# Tuning a minibinder against a DUF2591 domain-containing protein

A methionine sits on a strand of the target, a DUF2591 domain-containing protein from a Gammaproteobacteria bacterium, and offers its flexible, nonpolar side chain to an 88-residue minibinder.

Target sequence: MYPEEKEVSTDSLLNRLESGVTGSPELSKAIMSALGWRWECIGCPGGGMWKDSRQVFHSGPLPKVSEQADAARKLIPENIFITAHEEPPGYWLVRLYAHRLHNGSDYSDPLVAGRARTLPLALCSAAIKLKSMEDPIDQPQSRN

Starting binder sequence: MSKAKRFKERVKKRIRENDYLTFLANQDPKELKILAGLAGKIVFDPSEFSDKDVDTVEGLRNPIAFKIFAAFARAALNQAGLPVDAIN

Co-folded model of the target and the binder:
């Protein structure tokens, strides 16, 4: 829709997330837009509602995903395994894996990783990278 | 108390009890437009929200019509930065 919504726009957002220090309402809006949330105008007196990519309308405020880890966690499907750790202090690394780690095995390559100054930002970065994997060129096998 | 005034209290109570209402977008588009329009009315022009408007919402055969209405009213309050008590 907008000229800046191409791959370059996604790369610019990821750079903001991974280079930034704190989240903000504006950053959370940009993240949700990149993940397919759209404000849908319905009804005339300023009516509208956020609609997510799964065609669910949400009446609440836009989630504060760049500011709250609980909100950011919900960007990642429940069937995706997440590891997260702070290393060094003030720097978070989040990895996403296609399937559950069985038998103590965790040797599949992560699908994506996000690295940022805060856990919410790292989770958001990983979530956007996961969304970007819809291209079959680099599709790993998620059949398990 | 009028039908409209009782309905406003029901809507406010629902919004206070659950500030995050969701529903699938696969609803009848005509019903969504009616509910969104009336939800805007109850939020932005509450003095003009009449008993006939209540009858319109409650006359829909959609079993979640009230939930959808309350969701639109909540979204309108959020977008405008208004407290739930704007529904007066």
């Amino acid at each position: 829709m907008y000229p800046e919504e191409k791959e370059v726009s996604t790369d610019s957002l990821l750079n903001r997330l991974e280079s930034g220090v704190t989240g903000s309402p504006e950053l959370s809006k940009a993240i949700m837009s990149a993940l397919g949330w759209r404000w849908e105008c319905i009804g005339c007196p300023g009516g509208g509602m956020w609609k997510d990519s799964r065609q669910v309308f949400h009446s609440g405020p836009l989630p504060k995903v760049s500011e709250q880890a609980d909100a950011a966690r919900k960007l990642i499907p429940e069937n995706i395994f997440i590891t997260a750790h702070e290393e060094p202090p003030g720097y978070w690394l989040v990895r996403l894996y296609a399937h559950r780690l069985h038998n103590g095995s965790d040797y599949s390559d992560p699908l994506v990783a996000g690295r940022a100054r805060t856990l919410p930002l790292a989770l958001c970065s990983a979530a956007i990278k996961l969304k970007s994997m819809e291209d079959p060129i680099d599709q790993p096998q998620s059949r398990n | 108390m009028s039908k409209a005034k009782r309905f406003k209290e029901r809507v406010k109570k629902r919004i206070r009890e659950n500030d995050y209402l969701t529903f699938l977008a696969n609803q009848d588009p005509k019903e969504l437009k009616i509910l969104a329009g009336l939800a805007g009315k109850i939020v932005f022009d509450p003095s003009e929200f009449s008993d006939k408007d209540v009858d319109t919402v409650e006359g829909l055969r959609n079993p979640i019509a009230f939930k959808i209405f309350a969701a639109f009213a909540r979204a309108a309050l959020n977008q405008a930065g208004l407290p739930v008590d704007a529904i007066n």

That methionine, M49, initially meets binder residues F23, A71 and F72. Nearby, the binder's L21, F23 and A25 form backbone hydrogen bonds with the target's S59, F57 and Q55, respectively.

Each step mutates the parent sequence, meaning the best design so far, and is compared with it. All structures and binding effects here come from computation, not experiment.

## Step 1: K12R/F72L

K12R/F72L is flagged for a large predicted affinity loss. In the parent sequence, F72 on helix 4 rests against target I42 and M49, while K12 on helix 1 has no lasting contact. The variant cannot be placed reliably. Leucine may cover that nonpolar patch less fully, though the mutations are not tested separately.

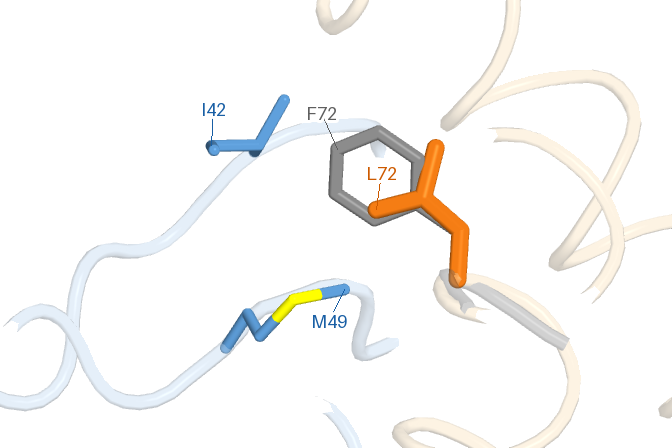
F72L is overlaid on the parent pose, with the old side chain gray, the new one orange, and target I42 and M49 blue. The close-ups each come from a single predicted structure, whose polar contacts are dashed; the discussion ignores those that don't recur across predictions.

## Step 2: A75P/Q79H

Following A75P/Q79H, the complex shows severely impaired predicted binding and an uncertain arrangement. Both positions lie on helix 4, where A75 grazes target G48, M49 and S59, and Q79 lies against target W39. Proline may distort the helix, or histidine may fit W39 poorly.

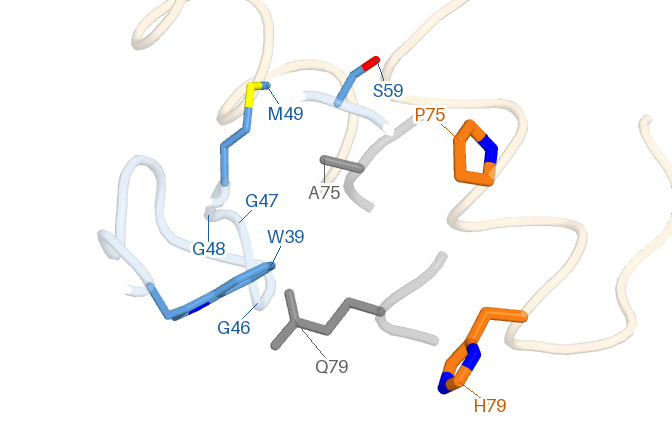
A75P/Q79H is overlaid on the parent pose near target W39, G48, M49 and S59.

## Step 3: F44R/F72M

As a result of F44R/F72M, predicted affinity drops sharply, and no dependable complex emerges. F44 on helix 2 has no steady hold on the target, so arginine might act through the binder's fold. Removing the F72 ring from target I42 and M49 is again a plausible cause.

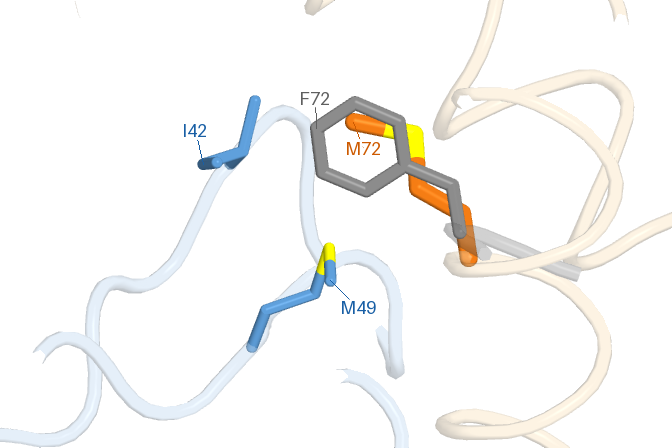
F72M appears beside target I42 and M49.

## Step 4: F23L

If the binder takes on F23L, its engagement is expected to be greatly impaired. F23, on the binder's strand, presses against target M49 and F57. Leucine is also hydrophobic, yet leaves the binding mode unresolved, which suggests that shape matters here too.

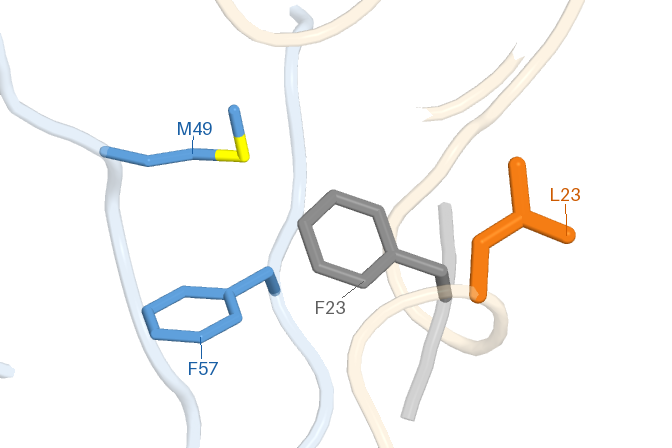
F23L is overlaid on the parent pose beside target M49 and F57.

## Step 5: L21M/A75I

The flag on L21M/A75I is a steep loss of predicted affinity, with no trustworthy placement. Loop residue L21 holds target S59 through its backbone, which methionine could also do. The bulkier isoleucine at 75 might crowd target M49, but either mutation could be responsible.

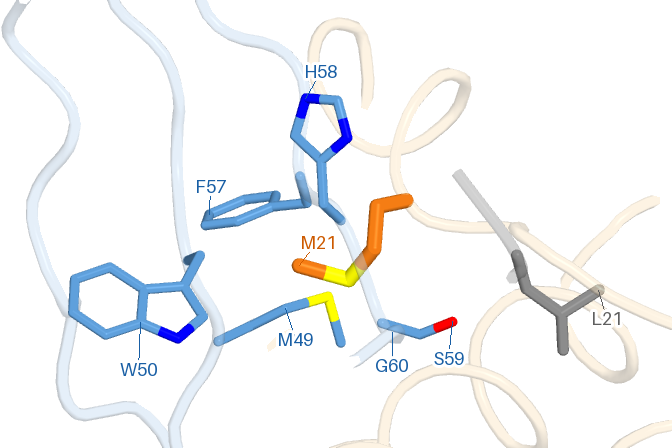
L21M is overlaid on the parent pose near target H58, S59 and G60.

## Step 6: F23I/L24D

Following F23I/L24D, the modelled complex shows greatly improved binding, and this variant becomes the parent sequence. I23 keeps the packing against target M49 and F57 and the backbone bond to F57. D24 only brushes target Q55, where leucine brushed Q55 and V56.

Elsewhere, binder D19, T22 and L32 gain contacts with target S59, V56 and F57, respectively, while binder A71 loses M49, and R74 and N78 lose S59. Beta-branched isoleucine may favor the strand's extended shape, and aspartate may suit a position largely clear of the target, but neither can be credited alone.

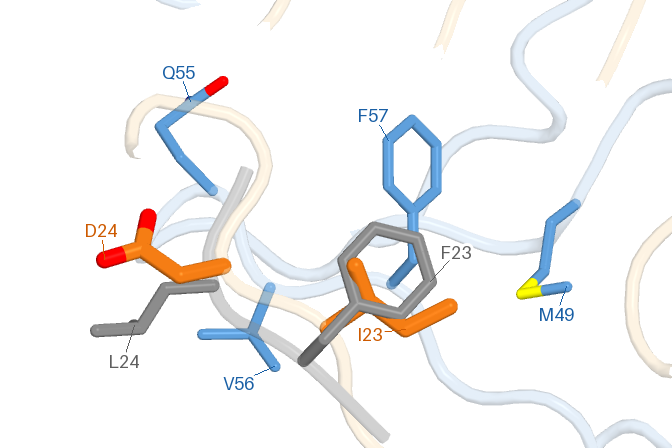
F23I/L24D appears with target M49, Q55, V56 and F57.

## Step 7: R74Q

As a result of R74Q, predicted affinity increases, and the mutation is carried forward. Neither side chain at this helix 4 position touches the target steadily. Binder Y20 trades target H58 for P61, and binder D19 loses its bond to S59. A positive charge is removed, but the contacts do not explain the gain.

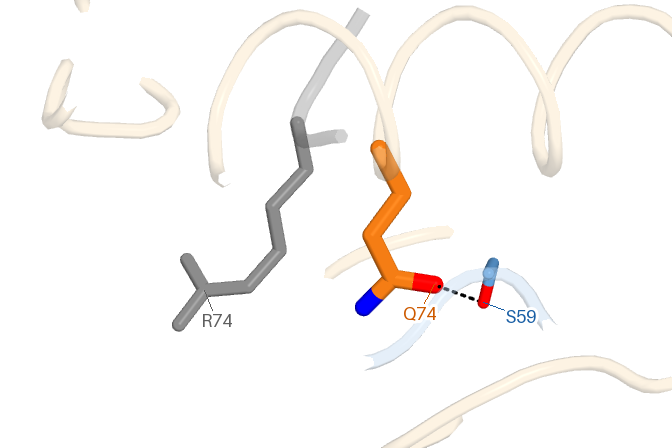
R74Q appears near target S59.

## Step 8: A25I/A71Y

With A25I/A71Y, the binder's engagement is predicted to be far weaker, and its position becomes unclear. A25, just past the strand, nestles against target Q55 and F57, while A71 on helix 4 skims M49 and S59. One or both sites may lack room for a larger side chain.

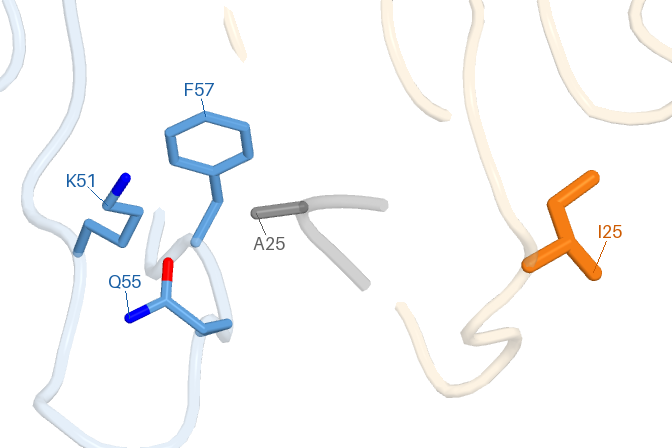
A25I is overlaid on the parent pose near target K51, Q55 and F57.

## Step 9: Y20N/K33E

Y20N/K33E is flagged for a predicted affinity gain, and both mutations join the parent sequence. In the binder's loop, tyrosine lies against target G60 and P61. Asparagine keeps the G60 contact and hydrogen-bonds to target H58 and the backbone of S59 and G60. On helix 2, lysine's packing against target I42 gives way to glutamate's light touch on I42 and G43. A small amide matching the target's polar backbone could explain the gain, although K33E may contribute.

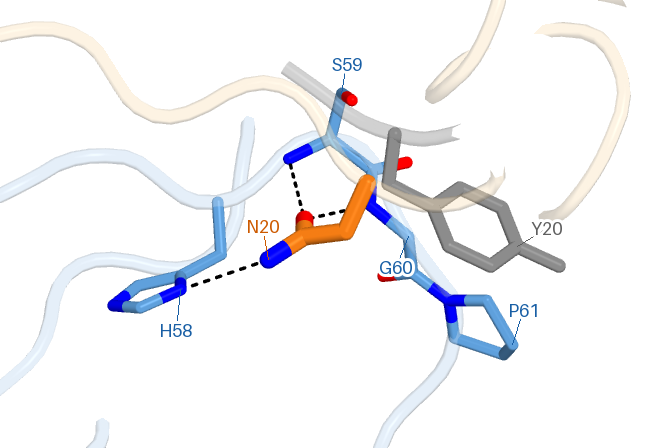
Y20N appears with target H58, S59, G60 and P61.

## Step 10: L21I/F72M

Following L21I/F72M, the complex shows impaired predicted binding. I21 preserves the backbone bonding to target S59, but M72 reaches only target I42, whereas F72 also covers G48 and M49. The binder shifts and its N20 loses its hydrogen bonds, although N20 now leans on S59 and I23 on M49. The broad aromatic ring may help hold the binder in place.

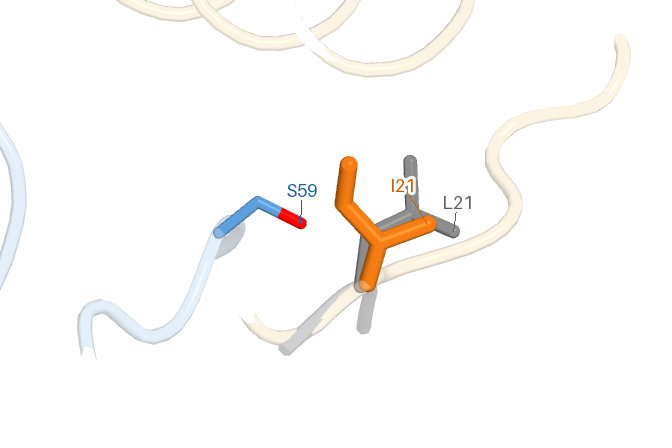
L21I appears beside target S59.

## Step 11: N20T/Q74T

As a result of N20T/Q74T, computed affinity falls steeply. T20 merely grazes target S59 and G60, giving up asparagine's hydrogen bonds. Q74, which in the current parent sequence touches and hydrogen-bonds to target S59, gives way to a threonine with no stable contact. Threonine is polar but probably lacks the reach of these amides.

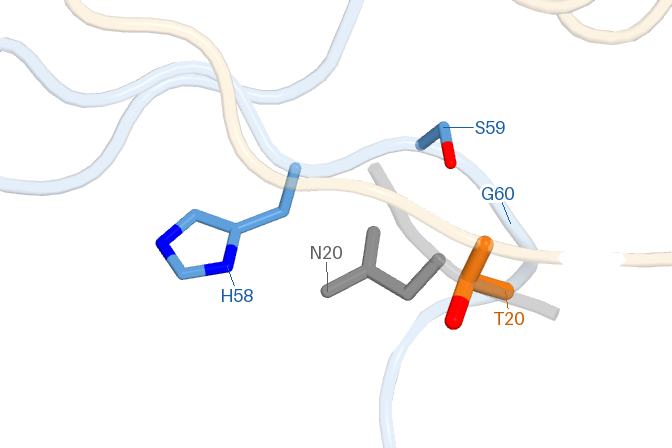
N20T appears with target H58, S59 and G60.

## Step 12: I23E/A75K

If the binder takes on I23E/A75K, its engagement is expected to be severely impaired, with no well-defined complex. In the parent sequence, I23 sits against target F57 and A75 against M49. Burying a charge on such nonpolar surfaces costs it its surrounding water, a likely reason for the loss.

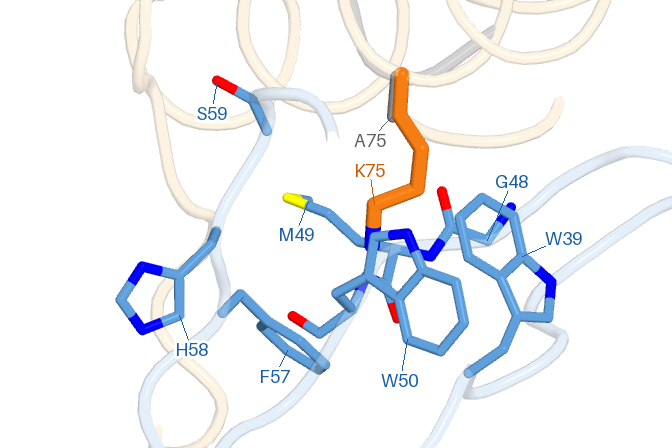
A75K is overlaid on the parent pose near target W39, M49, F57 and S59.

## Step 13: L32K

The flag on L32K is a large predicted affinity loss, and the binder finds no convincing placement. In the parent sequence, L32 on helix 2 now meets target I42. Lysine probably spoils this hydrophobic pairing, and might also disturb the binder's own packing.

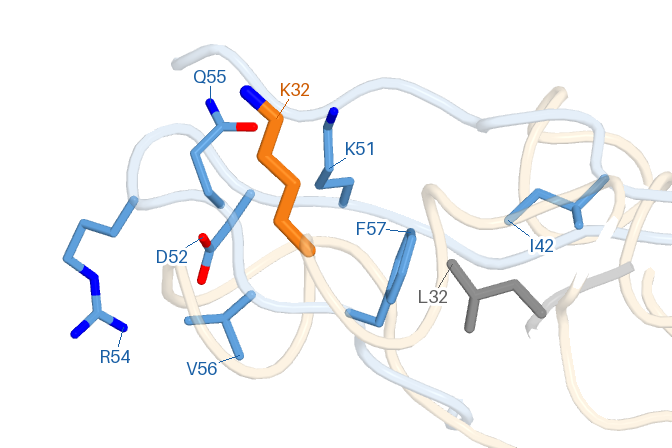
L32K is overlaid on the parent pose near target I42, K51 and F57.

## Step 14: A71G

Following A71G, predicted binding is essentially unchanged, and the parent sequence keeps alanine. A71 rests on target M49, whereas glycine only skims M49 and S59. Binder I23 gains contact with M49, perhaps making up for the missing methyl group.

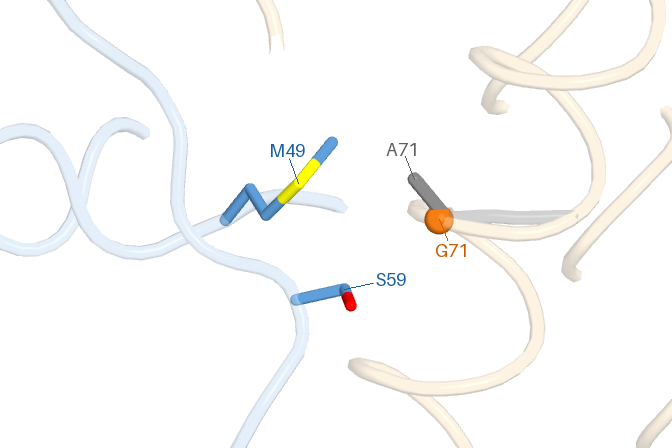
A71G appears beside target M49 and S59.

## Step 15: I23R/L32F

As a result of I23R/L32F, predicted affinity decreases greatly, and the bound geometry is uncertain. Arginine brings a long, charged side chain to where I23 meets target F57, and phenylalanine may be too bulky where L32 meets I42. Their effects cannot be separated.

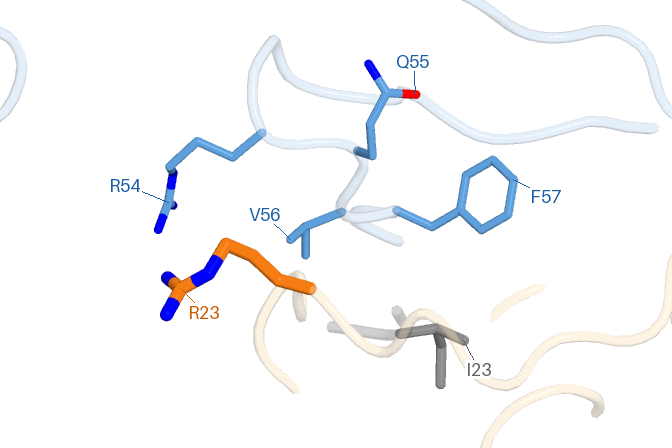
I23R is overlaid on the parent pose near target R54, Q55, V56 and F57.

## Step 16: N20T/L21Y

With N20T/L21Y, the binder's engagement is expected to be much weaker. T20 hydrogen-bonds to target S59 and the G60 backbone, but lacks asparagine's bond to H58. Y21 retains the backbone bonding to S59 and adds packing there. Binder F44 gains target G46, while L32 loses I42. The new contacts apparently do not repay those lost.

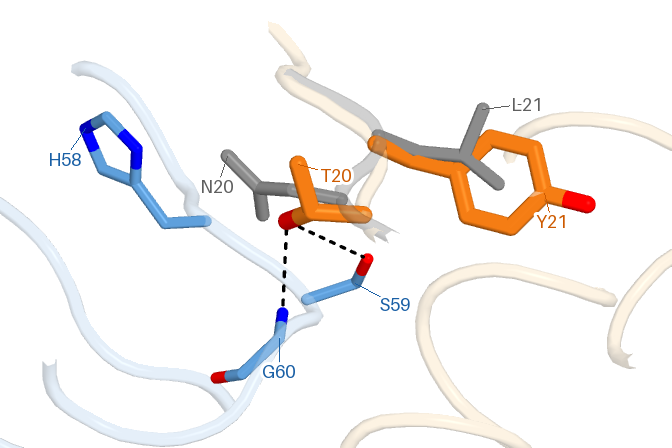
N20T/L21Y appears with target H58, S59 and G60.

## What this target wants from a binder

The best design carries Y20N/F23I/L24D/K33E/R74Q. It has a confidently modelled interface and is predicted to bind far better than the starting binder.

Final binder sequence: MSKAKRFKERVKKRIRENDNLTIDANQDPKELEILAGLAGKIVFDPSEFSDKDVDTVEGLRNPIAFKIFAAFAQAALNQAGLPVDAIN

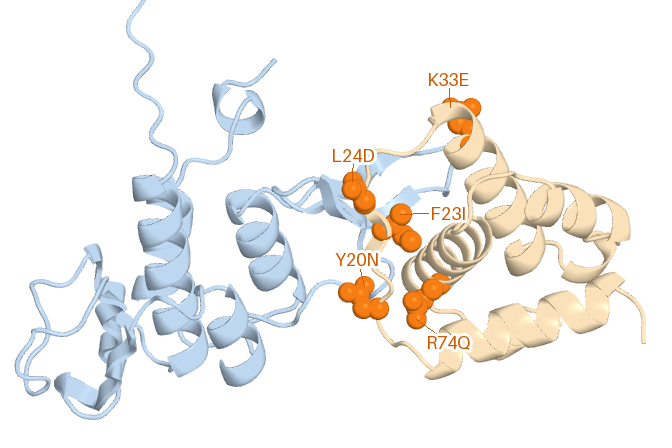
The whole final complex shows the target in pale blue and the binder in pale orange, with side chains that differ from the start as orange spheres.

The predictions favor a binder whose backbone at 21, 23 and 25 pairs with target S59, F57 and Q55, with T22 lying against V56 and H58. Isoleucine at 23, introduced together with D24, fares best against F57. Nonpolar side chains cover the neighboring patch: binder L32 and A36 on target I42, small A71 and A75 on M49, and aromatic F72 across I42, G48 and M49. Amides complete the interface, with binder N20 bonding to target H58 through G60, Q74 and N78 bonding to S59, and Q79 resting on W39.

The predictions disfavor leucine at 23 in the starting design and lysine at 32, while tolerating glycine at 71. Less certainly, because the evidence comes from paired mutations, they argue against charge at 23, threonine at 20, losing the ring at 72, proline at 75, and added bulk at 25, 71 or 75.